The binder covers a patch of diadenosine tetraphosphate (Ap4A) hydrolase from Lactobacillaceae where a helix lies beside strands and loops. Every structure here is computed, as is every verdict on whether a change strengthens, weakens or preserves binding; nothing is measured.

Target sequence: MEKAACVFCQRKNIKIVLENELAVAFWDSHPVNKGHLLIIPKAHKVTYFDLSDAELLAINALSRQGKALIDQTFSPAGYNVGFNVGHYGGQTVMHCHCHLIPRYIDDDPHPAGGIRKLLPNGGEI

Starting minibinder, 64 residues: DDYEIVYLEVDGIEVQFIVIEKDDKYHVHVFHNPKPTPLKFILPPSELNEEKFKELAKEVLKLQ

This is the structural model for those sequences.
């Protein structure tokens, strides 16, 4: 396993959309839907479970501001909000990031269940 | 698919434009940190240029 420089720690890699004392938000470079926003602690924390309470509140505040901005810009019909934790939770950048994913009418023919549909076949396990 | 994000620096402040093409017009949402509430403008294709965006950014910044 190679230790690489954290791309989210380098301000040159981030066009800040929202910011507060402990967190920043920016548009995902590979969005799953228009308006897909990432929200990260400024300090290098690896996972959701490494965040301080203050960092959790800071990220939550930006998620609410992000929702307001996205609502006014893209008018989504819903959201998924969450974190991938660890390699087997699907985390690929080892700097904690919250996904704020706008959802639109008909982007999934069967939207019920949301996060519960994470496994591709549901019963493959 | 019919949207673009544009960034311009005006008077030392980075201003963002989310440009959505709809019905042969452009819906341009303009905001900046720390005031993320966008102001909306509707532009004809002939006004979709950097000079107009700078003008809109200055108008948005004056409302601060």
């Amino acid at each position: 396993m190679e230790k690489a420089a954290c791309v989210f720690c380098q301000r040159k890699n981030i066009k800040i959309v929202l910011e507060n004392e402990l967190a920043v938000a920016f548009w995902d470079s590979h969005p799953v839907n228009k308006g897909h926003l990432l929200i990260i602690p400024k300090a290098h924390k690896v996972t959701y479970f490494d965040l301080s309470d203050a960092e959790l509140l800071a990220i939550n505040a930006l998620s609410r501001q992000g929702k307001a901005l996205i609502d006014q810009t893209f008018s989504p019909a819903g959201y998924n909000v969450g974190f991938n934790v660890g390699h087997y939770g699907g985390q690929t950048v080892m700097h904690c990031h919250c996904h704020l994913i706008p959802r639109y009418i008909d982007d999934d023919p069967h939207p019920a269940g949301g996060i519960r549909k994470l496994l591709p076949n549901g019963g493959e396990i | 698919d019919d949207y673009e994000i544009v960034y311009l620096e005006v008077d030392g402040i980075e201003v963002q434009f989310i440009v959505i093409e709809k019905d042969d017009k452009y819906h341009v949402h303009v905001f900046h940190n720390p005031k993320p509430t966008p102001l909306k403008f509707i532009l004809p294709p002939s006004e979709l240029n950097e000079e107009k965006f700078k003008e809109l950014a200055k108008e948005v910044l004056k409302l601060q």

Each variant is made from the parent, meaning the best design so far. Residues belong to the binder unless marked as the target's.

Problem: Is binding enhanced by changing H to R at position 29, F to I at 31 and P to L at 38?

Solution: No, it is predicted to be essentially unaltered, so the parent stays. R29 keeps target T73 and adds a hydrogen bond to the target's Q72 backbone. I31 still touches target V17 and L69, while L38 keeps target L69 but loses Q72. Gains and losses may cancel.

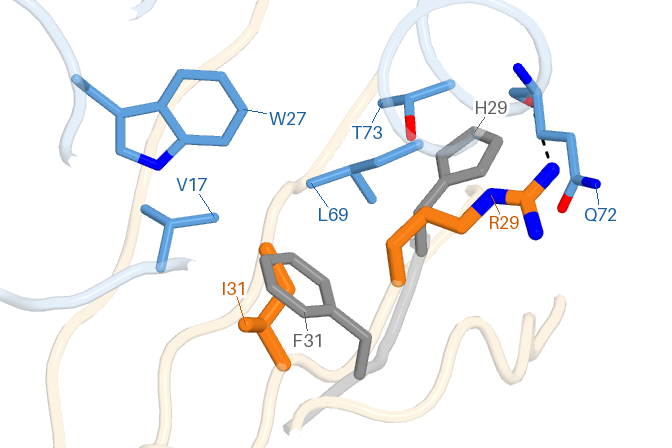
H to R at 29 and F to I at 31 near target V17, L69, Q72 and T73, with old side chains gray, new ones orange and target residues blue. These views use one predicted model apiece and draw its polar contacts as dashes; a bond that most other predictions lack is treated as absent in the text.

Problem: Following Y to V at position 7, I to M at 18 and F to I at 31, how does the binder compare with the parent?

Solution: It is predicted to bind far worse and cannot be placed reliably. In the parent, Y7 lies against target K15, and I18 against target W27, T73 and F74. Since I31 is tolerated in the previous variant, suspicion falls on the shorter valine or flexible methionine.

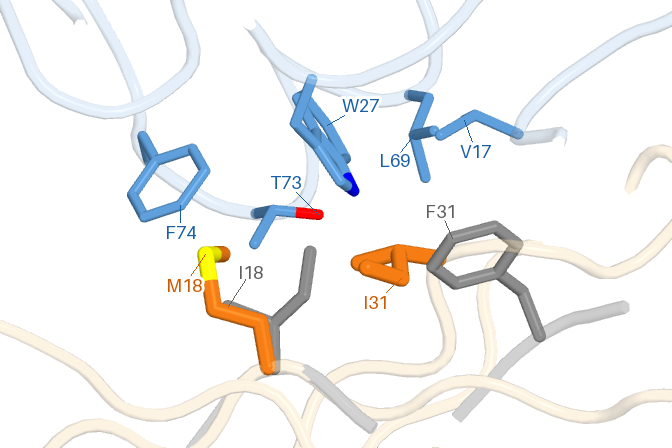
F to I at 31 and I to M at 18, overlaid on the parent's pose, near target W27, L69 and F74.

Problem: Would you kindly tell me whether Y to F at position 7 with Q to W at 16 is a gain or a loss?

Solution: Seemingly a gain in predicted binding, and both changes carry forward. F7 still rests on target K15. Glutamine 16 hydrogen-bonds to target W27 and the I16 backbone; tryptophan keeps the backbone bond and spreads over target K15, I16, V17 and W27. Its broad ring probably buries enough surface to outweigh the lost salt bridge between E14 and target K15.

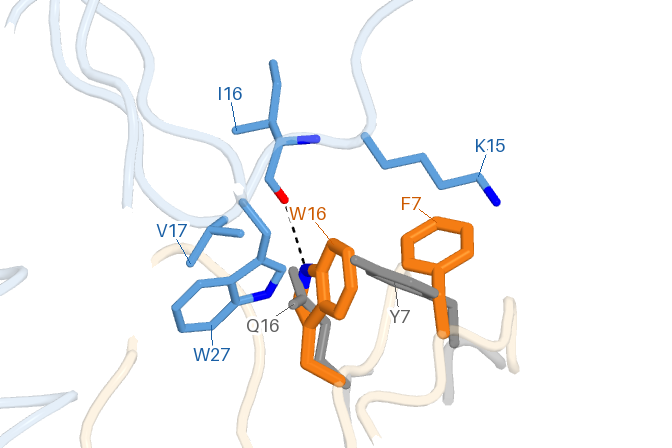
Q to W at 16 and Y to F at 7 near target K15, I16, V17 and W27.

Problem: Is binding enhanced by E to Q at position 14, I to M at 18 and I to T at 20?

Solution: No, predicted binding is greatly diminished, with no dependable pose. E14 only grazes the target, whereas both isoleucines meet target F74. Trading them for flexible methionine and small, polar threonine plausibly loosens this hydrophobic cluster.

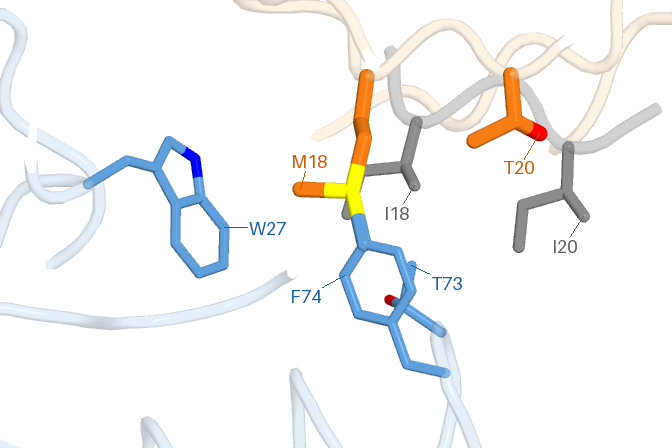
I to M at 18 and I to T at 20 near target W27, T73 and F74.

Problem: Following H to R at position 29, T to H at 37 and P to L at 38, how does binding compare?

Solution: It is computed to be far worse, and the placement is uncertain. The parent's H29 and P38 touch the target helix, which T37 merely brushes. R29 and L38 are tolerated in the first variant, so H37 or the different background may be responsible.

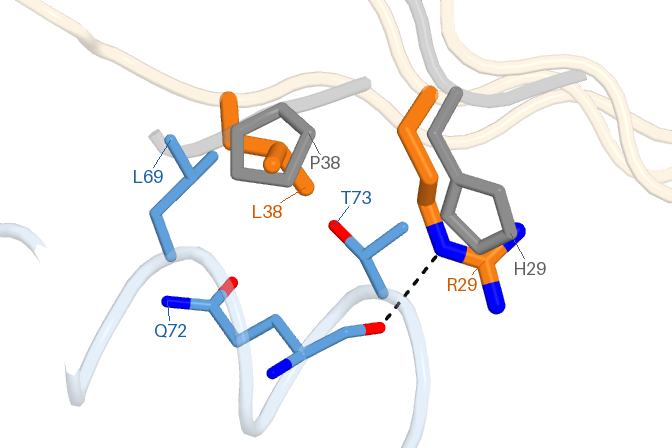
P to L at 38 and H to R at 29 near target L69, Q72 and T73.

Problem: Is P to V at positions 36 and 38, with L to I at 61, a gain or a loss?

Solution: A predicted gain, giving a new parent. V36 gives up target L18, V38 keeps only target Q72, and I61 makes no lasting contact. However, P34 now reaches target L18 and L69, and I5 reaches target F74. Removing two rigid prolines may let the loop settle differently.

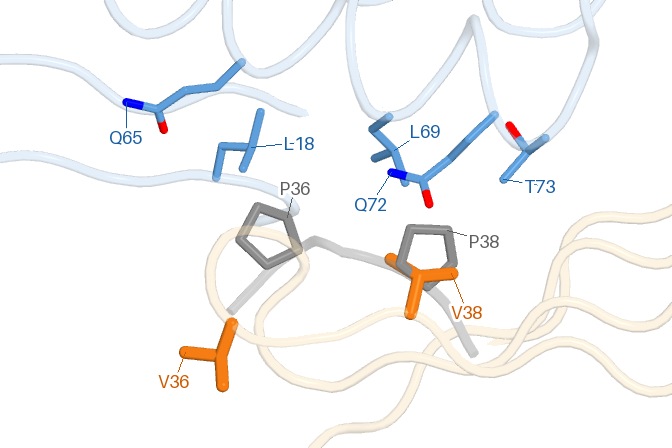
P to V at 36 and 38 near target L18, L69 and Q72.

Problem: Is binding enhanced by H to N at position 29, N to T at 33 and L to I at 56?

Solution: No, it is predicted to fall sharply. N29 keeps target T73, T33 picks up target V17, and position 56 stays out of contact. K40 gains a hydrogen bond to the target's Q72 backbone, but the newly acquired P34 and I5 contacts vanish, which may matter more.

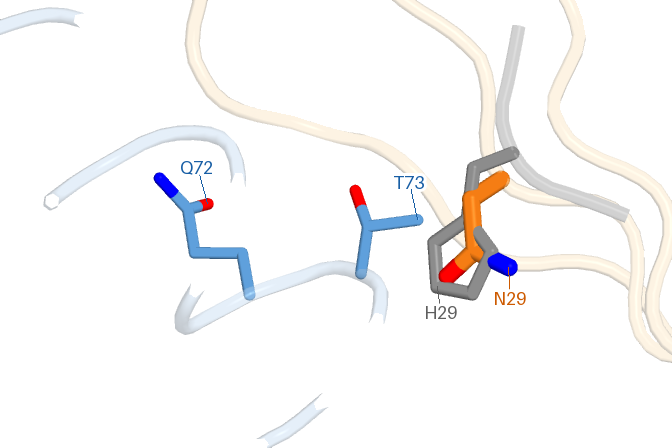
H to N at 29 near target Q72 and T73.

Problem: Following H to L at position 29, F to W at 31 and P to F at 34, how does the binder compare?

Solution: It is expected to bind much worse, and no reliable complex emerges. In the parent, H29 meets target T73, while F31 and P34 share target L69. Two larger rings could crowd that spot.

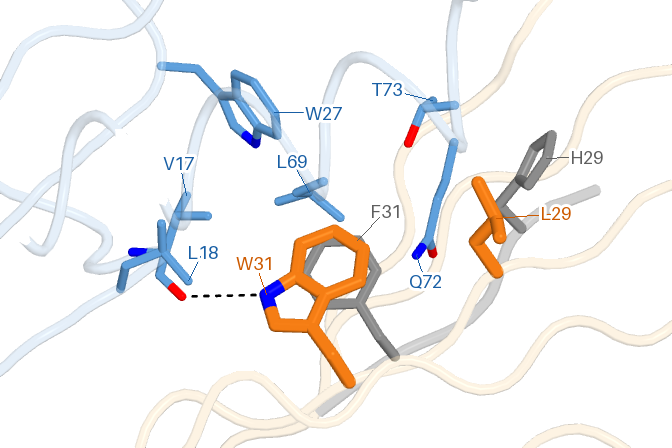
F to W at 31 and H to L at 29 near target V17, L69 and T73.

Problem: In your view, is I to W at position 5, W to M at 16 and I to H at 18 a gain or a loss?

Solution: Seemingly a large loss, with no trustworthy pose predicted. All three parent residues lean on target W27. Enlarging one, shrinking another and making the third polar probably spoils the fit around that ring.

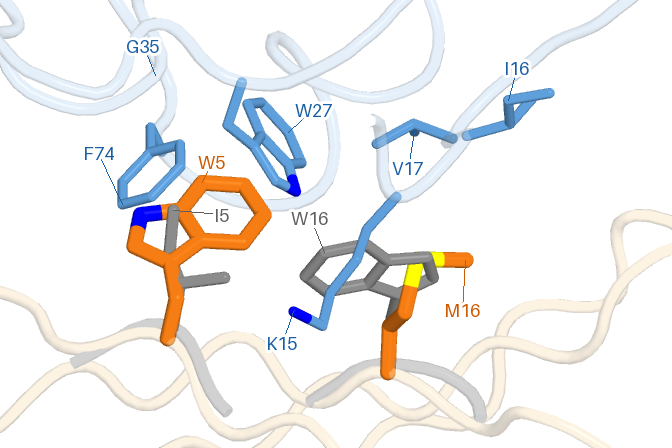
W to M at 16 and I to W at 5, overlaid on the parent's pose, near target V17, W27 and F74.

Problem: Is binding enhanced by I to E at position 5, I to R at 20 and H to S at 29?

Solution: No, modelled binding is greatly diminished and the pose unresolved. Both isoleucines cover target F74, where charged replacements would likely pay heavily for shedding water. Serine may also be too short to reach target T73.

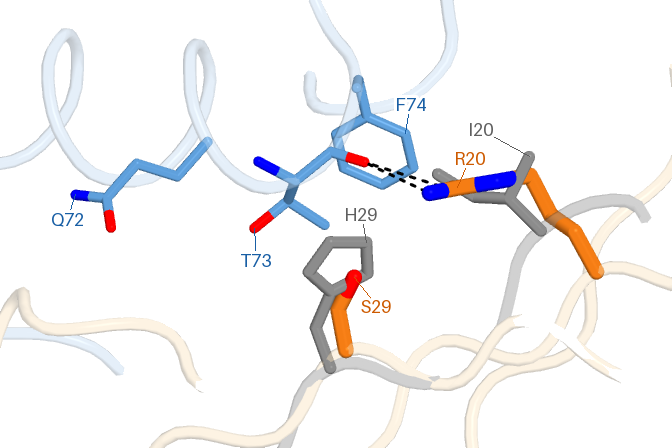
I to R at 20 and H to S at 29 near target T73 and F74.

Problem: Following N to T at position 33, P to G at 34 and F to L at 53, how does the binder compare?

Solution: It is predicted to bind better and becomes the parent. Where N33 has no lasting contact, T33 touches target I16 and hydrogen-bonds to its backbone. G34 trades proline's packing for a backbone-to-backbone hydrogen bond with target V17, plausibly helped by glycine's flexibility and free amide NH. V36 also engages target Q65 and Q72, although F31 loses target V17. Position 53 lies outside the interface.

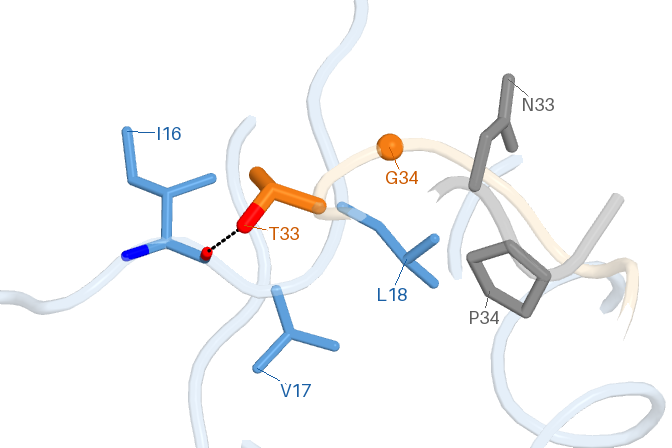
P to G at 34 and N to T at 33 near target I16, V17 and L18, with the old binder overlaid on the new pose.

Problem: Is W to F at position 16, H to Y at 29 and F to I at 31 a gain or a loss?

Solution: A large predicted loss. Y29 and I31 keep their partners. F16 reaches target L69 but leaves target K15 and, lacking tryptophan's ring NH, loses the bond to the target's I16 backbone. T33 loses its bond there too, suggesting that packing alone is not enough.

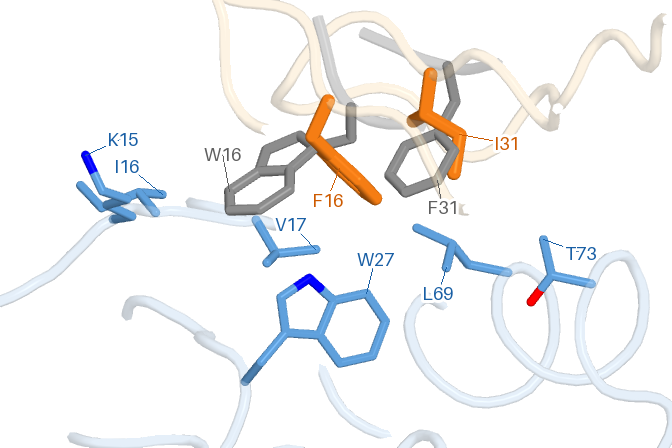
W to F at 16 and F to I at 31 near target I16, W27 and L69.

Problem: Is binding enhanced by W to Q at position 16, T to P at 33 and V to P at 38?

Solution: No, it is computed to drop steeply. Q16 offers only a hydrogen bond to target W27, P33 lets go of target I16, and P38 just skims target Q72. The E14 salt bridge to target K15 returns, but apparently cannot offset these losses and the thinner packing by I5, I18 and I20.

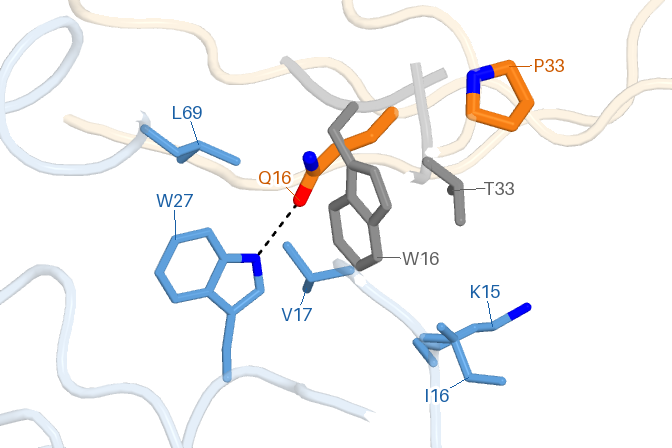
W to Q at 16 and T to P at 33 near target K15, I16 and W27.

Problem: Following F to Q at position 7, F to Y at 31 and V to A at 38, how does binding compare?

Solution: It is predicted to be far worse, despite hydrogen bonds from Y31 to target T73 and from the A38 backbone to target Q72. Q7 hardly reaches target K15, T33 leaves target I16, and I5 leaves target F74. The new polar contacts seem a poor exchange.

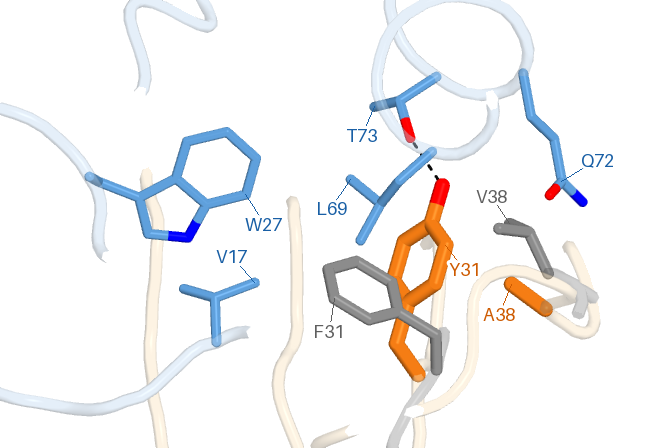
F to Y at 31 and V to A at 38 near target L69, Q72 and T73.

Problem: Would you call W to Q at position 16, T to P at 33 and L to F at 53 a gain or a loss?

Solution: Seemingly a large loss in computed binding. Q16 holds only target W27, P33 scarcely meets the target, and F53 stays clear. With V38 retained this time, the changes at 16 and 33 look responsible, since both remove bonds to the target's I16 backbone.

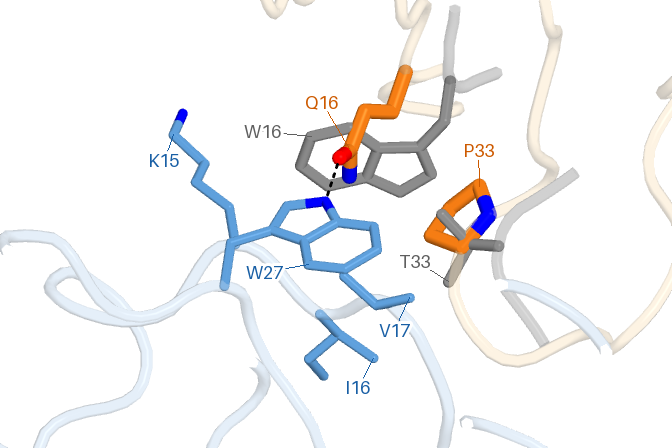
W to Q at 16 and T to P at 33 near target I16, V17 and W27.

Problem: Is binding enhanced by W to V at position 16 and I to W at 18?

Solution: No, it is predicted to be much weaker, without a convincing pose. Valine cannot supply tryptophan's reach or hydrogen bond, and W18 may overfill the space beside target W27, T73 and F74.

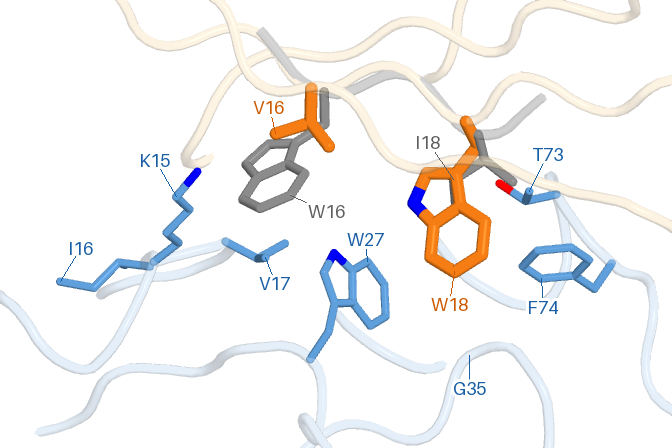
I to W at 18 and W to V at 16 near target W27, T73 and F74.

Problem: Following Y to E at position 3, G to T at 34 and V to I at 36, how does the binder compare?

Solution: It is expected to bind far worse and finds no clear placement. Glutamate removes the ring resting on target K34 and F74. Threonine could disturb the backbone pairing with target V17, and isoleucine could crowd target Q65; their effects cannot be separated.

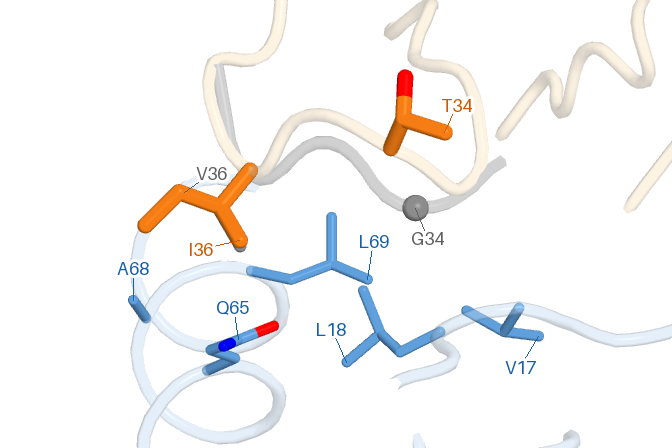
V to I at 36 and G to T at 34 near target V17, Q65 and L69.

Problem: Is E to K at position 9, L to V at 48 and A to G at 57 a gain or a loss?

Solution: Seemingly a gain in predicted binding, and the changes are kept. These positions sit in a strand, a loop and the helix, respectively. None steadily touches the target before or after, so the contacts do not explain the result.

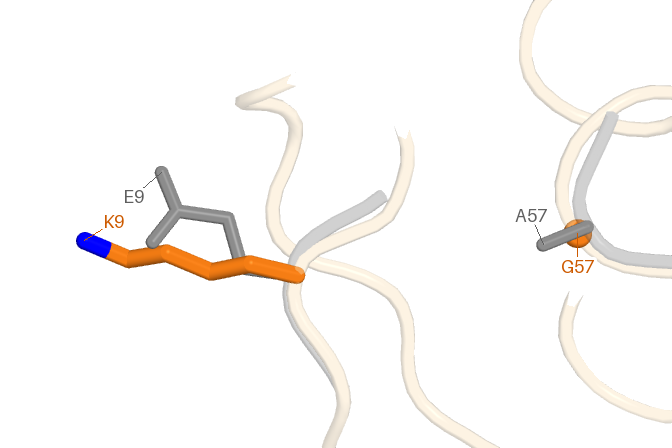
E to K at 9 and A to G at 57, with no target residue near enough to show.

This variant is the best overall, with a confidently modelled interface and predicted binding far better than the starting design's.

Final sequence: DDYEIVFLKVDGIEVWFIVIEKDDKYHVHVFHTGKVTVLKFILPPSEVNEEKLKELGKEVIKLQ

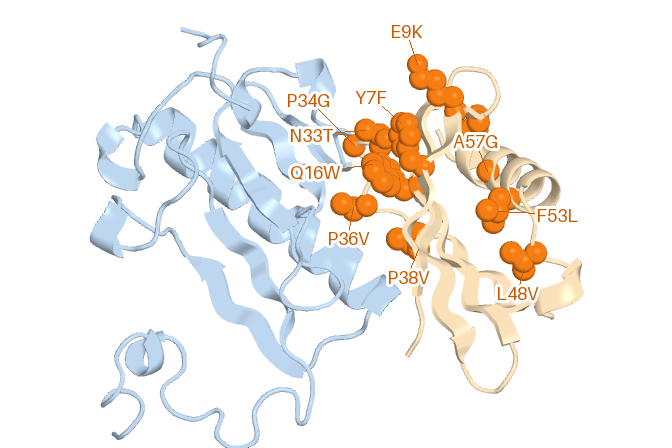
The final complex, with the target pale blue, the binder pale orange and side chains that differ from the start as orange spheres.

The predictions favor a largely hydrophobic sheet face: isoleucines at 5, 18 and 20 over target W27 and F74, flanked by aromatic rings at 3 and 7 against target K34 and K15. At 16 they favor tryptophan, which combines broad packing with a hydrogen bond to the target's I16 backbone. H29 and F31 cover target T73 and L69, though arginine and isoleucine are tolerated there in one background. In the loop, they favor small residues: threonine at 33 against target I16, glycine at 34 pairing with the target's V17 backbone, and valines at 36 and 38 along the target helix.

They disfavor charged, polar or oversized replacements in the isoleucine cluster, smaller residues at 16, proline at 33 and bulky rings at 34. Because every variant combines changes, these preferences remain inferences about what works together.